Nanobody variants against a gammaproteobacterial transcriptional regulator

The starting design is a nanobody (VHH) modelled against a transcriptional regulator from Gammaproteobacteria, or possibly one domain of it. The structures and binding effects described here are all computed predictions, with no measurement behind them.

Target sequence: MMSCEQHDYIEIACLYRYPVRLTLTNGEHIAGVALDTARNDDQEECLKLRIGDEVRLLPLASLACMIAARPNPHFVQVDFD

Starting nanobody: AVQLQASGGGFVQPGGSLRLSCAASGFTFSIALSGWFRQAPGKEREFVSAILVKTGVTYYADSVKGRFTISRDNSKNTVYLQMNSLRAEDTATYYCAAVLKGWTLTFGDFDYWGQGTQVTVSS

Structure prediction before any mutation:
Amino acid sequence: MMSCEQHDYIEIACLYRYPVRLTLTNGEHIAGVALDTARNDDQEECLKLRIGDEVRLLPLASLACMIAARPNPHFVQVDFD
Amino acid sequence: AVQLQASGGGFVQPGGSLRLSCAASGFTFSIALSGWFRQAPGKEREFVSAILVKTGVTYYADSVKGRFTISRDNSKNTVYLQMNSLRAEDTATYYCAAVLKGWTLTFGDFDYWGQGTQVTVSS
């Protein structure tokens, strides 16, 4: 379960629309712009990520690591697991 | 503890090049992020560049992007800053810095700092 501090970094990335590189717990790497959090059809909290001209919902539980794609004042890397 | 030793500063004409080195010693396996900052007299210290040790992902301030290249030699625990196309506004004391491993890494909270090396770009 993601800690409150870890969740705060997700909210920060969404608030400022930071571009990020994610590593999922299954090893997949995904890059995009953090937009918001939302619940999927299974009521899981997800990160809404813009990938090119598409949007993808990624369950927060599936995130292993978030890396800043560009310099920002809040983080370089956040580990979730 | 970690000690950082910055070197390679000097005097150079506009358009010239310099290569800075930052050698790390001590418990260097704990370093997760290495970076460079600079400070000109009367100005706040500003971020220049950083590199994630594990992945090699690099970051640059907009003012230096395309002209500076950060790299790391893991066998020597040394980080380099290749500075090309130098301009007068690059004149500053350059500091290397490191962040230790943790669940989060930030640009604002570097744990260890080296002594500065002066870079002066002048005609």

Residues are numbered sequentially along each chain, not by an antibody scheme. The nanobody covers a site made of target strands, loops and a helix. In its CDR3, W103 lies against the target's helical E5, Q6 and Y9 and strand residue V78. The backbones of W103 and L105 hydrogen-bond to the target's backbone, the first at D79 and the second at V76 and Q77, while T104 also bonds to the Q77 backbone. The nanobody's L33 (CDR1), L52 and Y59 (CDR2) and F107 (CDR3) gather around target V76. Framework K65 sits near a like charge, target R70.

1. The first variant is L52I/Y59R. In the starting nanobody, L52 rests against target I67 and V76, while Y59 contacts target A68, R70, P71 and V76 and hydrogen-bonds to the A68 backbone. The pair is disfavored by the calculation, so the start remains the running best. No reliable binding arrangement emerges. Arginine could be repelled by target R70, and isoleucine changes the shape of a nonpolar contact, but their effects cannot be separated.

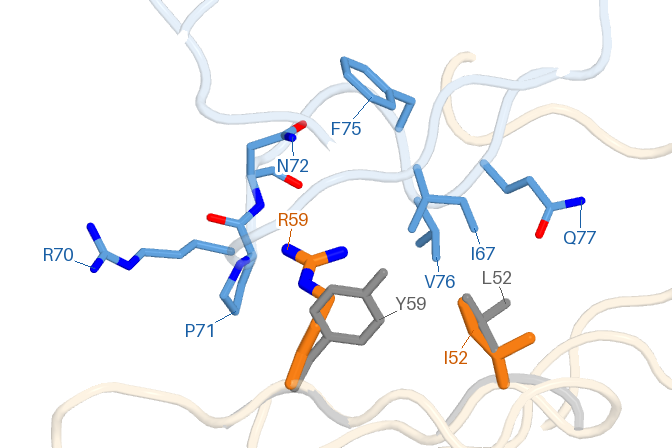
L52I/Y59R laid onto the earlier design's pose near target I67, R70, P71 and V76, with old side chains gray, new ones orange and target residues blue. Each close-up shows one of several predicted models, with close polar atoms joined by dashes; the text counts only contacts that most of the models share.

2. Y59M replaces only the tyrosine that lies across target A68, R70, P71 and V76. Predicted binding is reduced, and the nanobody's placement becomes uncertain. Methionine is hydrophobic but flexible, and it may be a poor substitute for a flat ring tipped with a hydrogen-bonding hydroxyl.

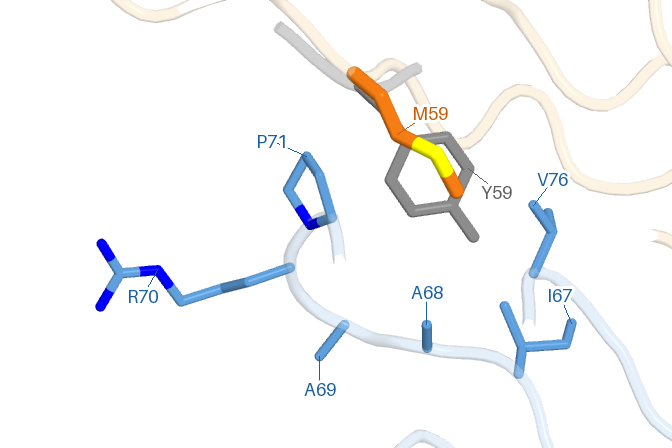
Y59M beside target I67, A68, R70, P71 and V76.

3. Y59H puts a different ring in place of the tyrosine that bonds to the target's A68 backbone. The modelled interaction gets weaker, and there is no dependable structure from which to read new contacts. Histidine is aromatic and can form hydrogen bonds, but being shorter and more polar, it probably cannot match tyrosine's reach and packing.

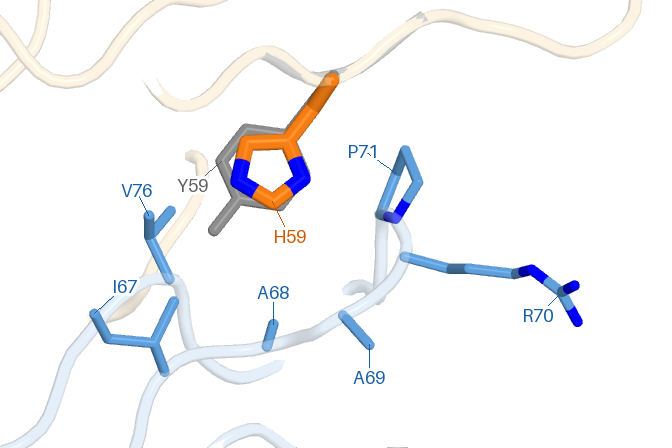
Y59H overlaid on the earlier design's pose, with target A68, R70, P71 and V76.

4. L105W alters the CDR3 leucine that leans on target Q77 and shares backbone hydrogen bonds with V76 and Q77. This substitution is expected to hurt. The calculation does not settle on a clear complex, so the cause is uncertain, though the bulky indole may be hard to fit where the two backbones meet.

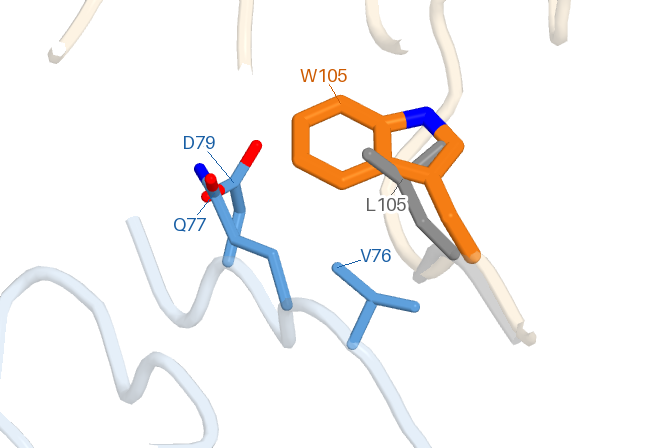
L105W next to target V76, Q77 and D79.

5. L52W enlarges the CDR2 side chain that touches target I67 and V76. Predicted binding is reduced, and the variant cannot be placed with confidence. Tryptophan offers more nonpolar surface, but that helps only where there is room, and here it may crowd the strand residues.

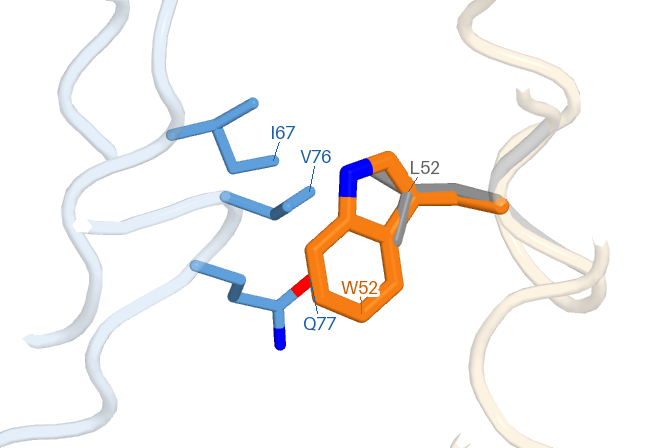
L52W superimposed on the earlier design's pose, beside target I67, V76 and Q77.

6. Y59L swaps the tyrosine against target A68, R70, P71 and V76 for a branched aliphatic residue. The calculation disfavors it and leaves the binding geometry unresolved. As with methionine, the likely lesson is that hydrophobic character alone does not replace tyrosine's shape and hydrogen bond.

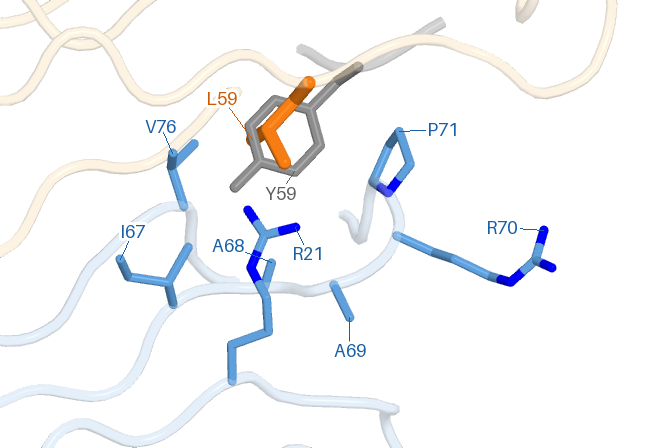
Y59L with target R21, A68, R70, P71 and V76.

7. Y59A/T106N trims the same tyrosine to a methyl side chain and changes a CDR3 threonine that only grazes target Y9, H74, F75 and V76. Together they weaken the modelled interaction. No trustworthy placement results. Alanine could hardly cover the surface that tyrosine does, but this variant cannot show how much each substitution matters.

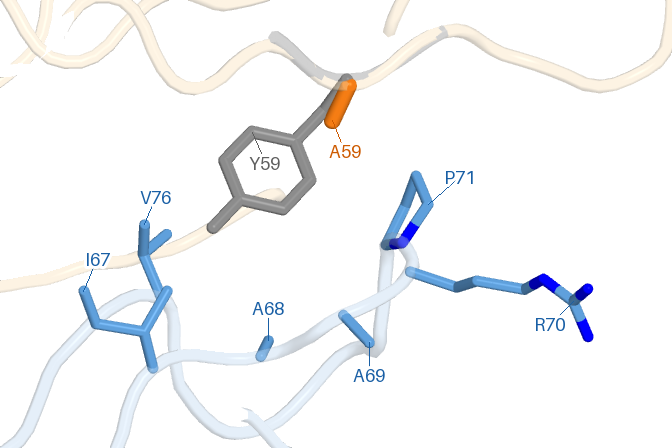
Y59A from the double variant, laid onto the earlier design's pose near target A68, R70, P71 and V76.

8. Y59A alone removes the ring and hydroxyl that meet target A68 and its neighbors, leaving the nanobody's T106 intact. Predicted binding is reduced, again without a well-defined complex. Losing the tyrosine is therefore enough to hurt, presumably through lost packing and hydrogen bonding, while the effect of T106N stays unknown. The start is still the running best.

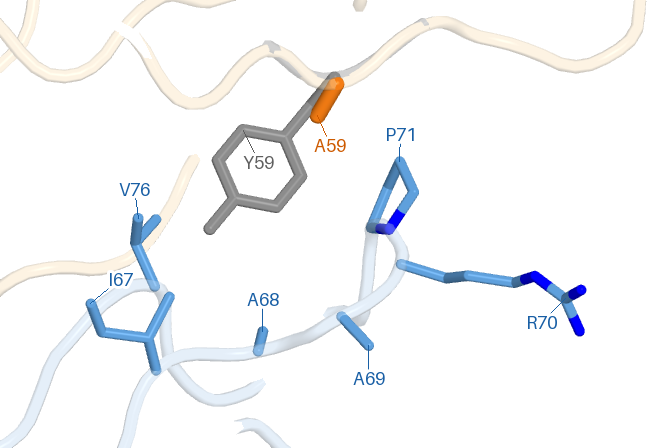
The single substitution Y59A on the earlier design's pose, with target A68, R70, P71 and V76.

9. L105I exchanges the leucine resting on target Q77 for its isomer. The modelled interaction gets much stronger, and this variant becomes the running best. I105 keeps the backbone hydrogen bonds to target V76 and Q77 and now lies against both residues. Isoleucine branches at the beta carbon and tends to favor an extended backbone, which may suit pairing with the target strand in this version of the loop.

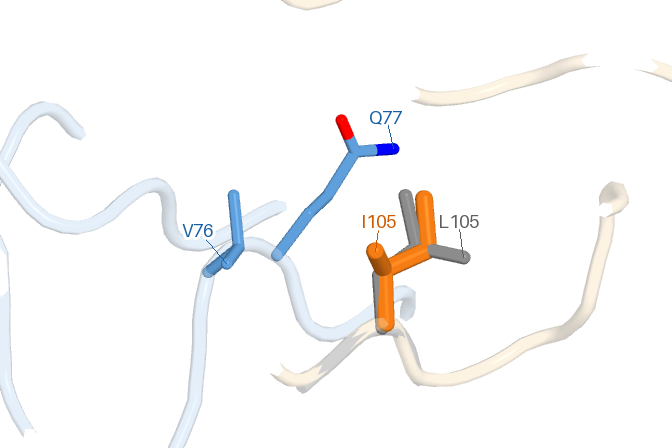
L105I alongside target V76 and Q77.

10. G102R/T104A changes two CDR3 residues that make only light contact in the running best, G102 with target D79 and T104 with target Y9, Q77 and V78. The pair is favored by the calculation, and both join I105 in the running best. A104 sits against target Y9, while R102 still only brushes D79, with no evident salt bridge. A nonpolar contact with the Y9 ring is a plausible contributor, but neither substitution is tested alone.

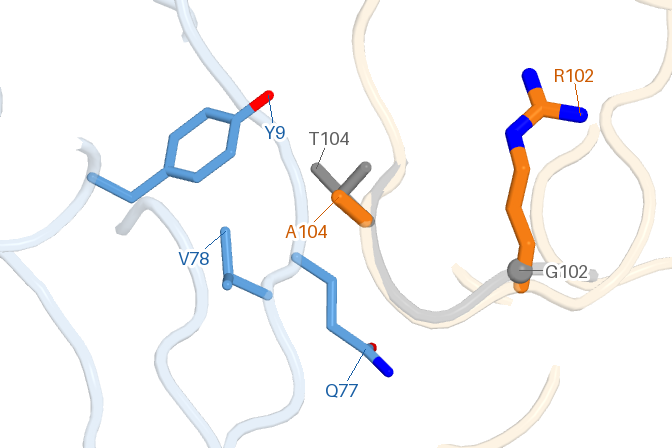
G102R/T104A with target Y9, Q77 and V78.

11. I105F/F107Y replaces the isoleucine on target V76 and Q77 and the phenylalanine on target P71 and V76. Predicted binding is sharply reduced, and neither substitution is kept. Both new residues touch the same partners and the backbone bonds persist, so the contacts do not explain the drop. Extra bulk at 105 or a hydroxyl in nonpolar surroundings at 107 could be responsible.

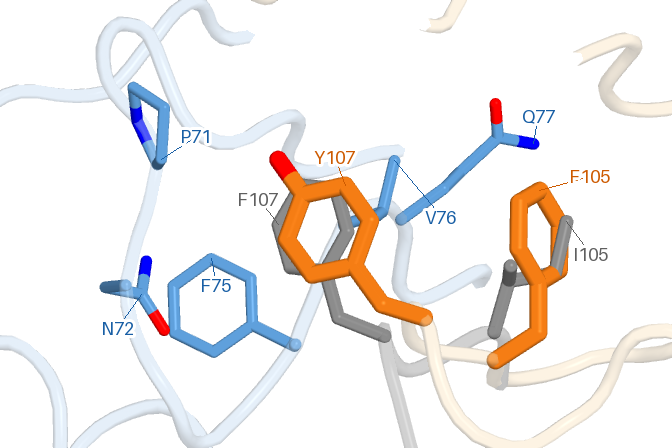
I105F/F107Y among target P71, N72, F75, V76 and Q77.

12. A104V adds two methyl groups to the alanine touching target Y9. It is expected to help, and the running best now carries R102, V104 and I105. V104 maintains the Y9 contact, and in CDR2 the nanobody's V57 comes to rest on target I67. Valine may fill the space beside Y9 more fully and support an extended CDR3, subtly changing how the nanobody sits.

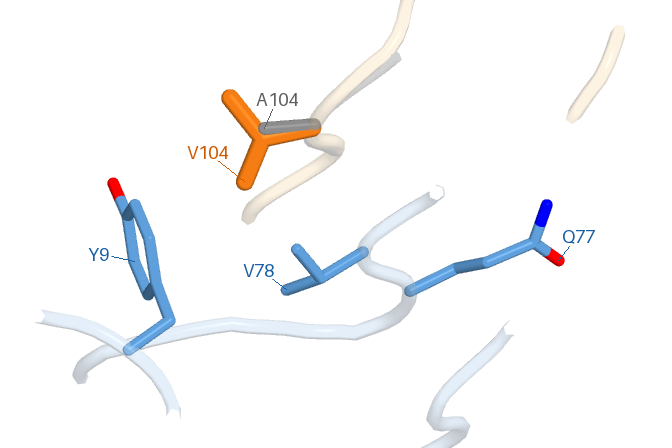
A104V near target Y9, Q77 and V78.

13. I105L returns leucine to the position where isoleucine contacts target V76 and Q77. Predicted binding is essentially unchanged, and the running best keeps I105. Leucine retains the backbone bonds and the Q77 contact but gives up packing against V76. The nanobody's V57 and T106 also lose their contacts with target I67 and F75, respectively. These losses do not account for the neutral result. Isoleucine's earlier advantage seems to depend on its neighbors, and perhaps V104 now supplies similar backbone support.

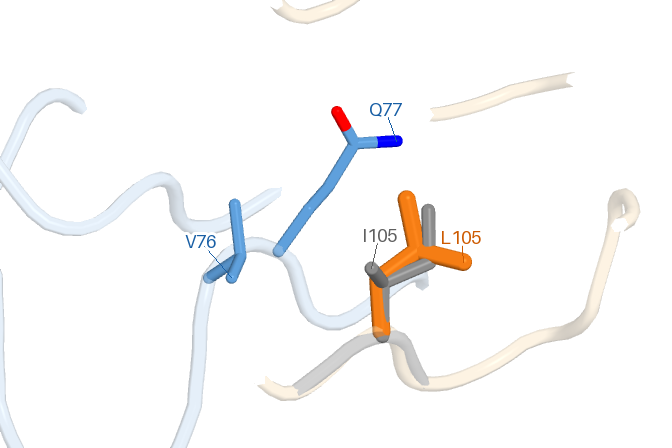
I105L beside target V76 and Q77.

14. W103K/I105L combines that same exchange beside target V76 and Q77 with replacement of the tryptophan spanning target E5, Q6, Y9 and V78. The modelled interaction gets weaker, so the running best stands. K103 keeps the backbone bond with target D79 and adds a hydrogen bond to the D81 backbone, but the tryptophan's packing is gone. L105 again rests only on Q77, while the nanobody's V104 gains contact with target V78 and its V57 leaves target I67. Since I105L alone is about neutral, losing the broad indole surface is the likely cause.

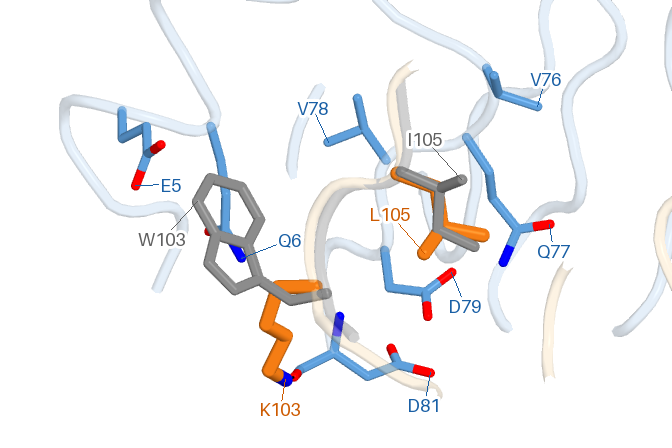
W103K/I105L with target E5, Q6, V76, Q77, V78, D79 and D81.

15. Y59F/F107Y takes the hydroxyl from the residue bonded to the target's A68 backbone and adds one to the ring against target P71 and V76. The calculation strongly disfavors the pair, and it is not carried forward. F59 still touches target A68, P71 and V76 but loses the hydrogen bond and the R70 contact. Y107 keeps its partners and also reaches target N72. The missing bond may be costly, yet F107Y appears in another strongly disfavored pair, so either substitution could contribute.

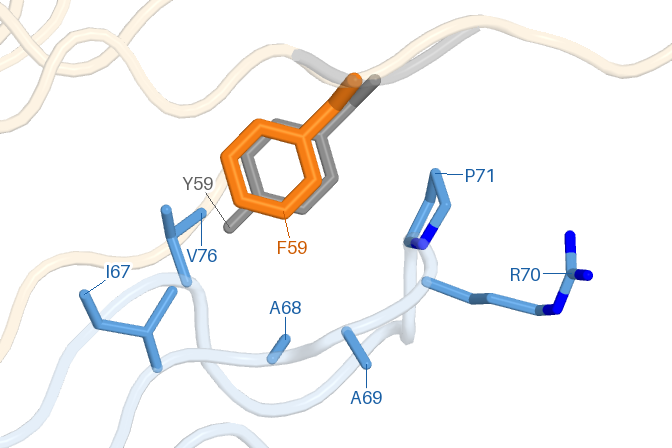
Y59F from the double variant, beside target A68, R70, P71 and V76.

16. R102Y/I105S replaces the arginine that skims target D79 and the isoleucine lying along target V76 and Q77. Predicted binding is greatly reduced, leaving the running best as it is. The variant has no convincing placement on the target. Small, polar serine would probably surrender the nonpolar contact at 105, although a cost from Y102 cannot be excluded.

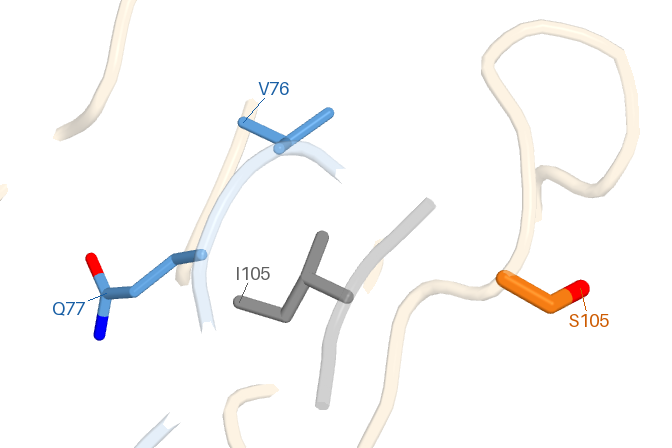
I105S from the double variant, overlaid on the earlier design's pose near target V76 and Q77.

The best design overall is variant 12, which differs from the start by G102R/T104V/L105I. Its predicted binding is greatly improved over the start, and its interface is modelled with confidence.

Final nanobody: AVQLQASGGGFVQPGGSLRLSCAASGFTFSIALSGWFRQAPGKEREFVSAILVKTGVTYYADSVKGRFTISRDNSKNTVYLQMNSLRAEDTATYYCAAVLKRWVITFGDFDYWGQGTQVTVSS

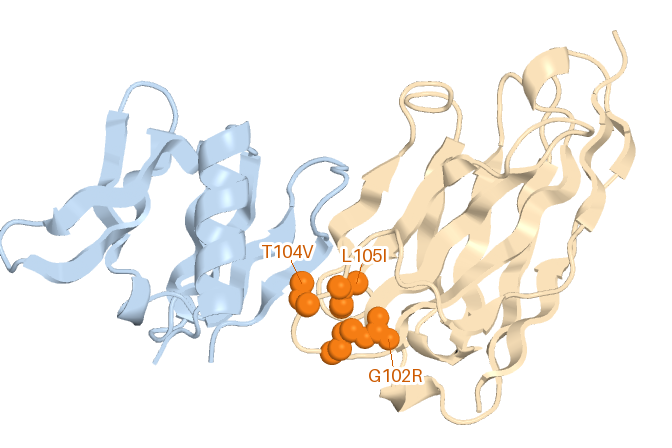
The whole final complex, with the target pale blue, the nanobody pale orange and the side chains of G102R/T104V/L105I as orange spheres.

Against this target, the predictions favor a CDR3 that pairs its backbone with the strand from V76 to D79, supported by nonpolar side chains. They favor tryptophan at binder position 103 across the target helix and V78, and valine at 104 against target Y9. Position 105 suits a medium aliphatic residue: isoleucine, or about equally leucine once R102 and V104 are present. R102 itself makes little contact, and its separate value is unknown.

In CDR2, the predictions favor tyrosine at 59, which combines ring packing with a hydrogen bond to the target's A68 backbone. The binder's L33, L52 and F107 complete the hydrophobic cluster around target V76, while its V57 and T106 touch target I67 and F75. The calculations argue against replacing Y59, putting tryptophan at 52 or 105, and probably trading W103 for lysine. Phenylalanine or serine at 105 and tyrosine at 107 also call for caution, though each is disfavored only as part of a pair.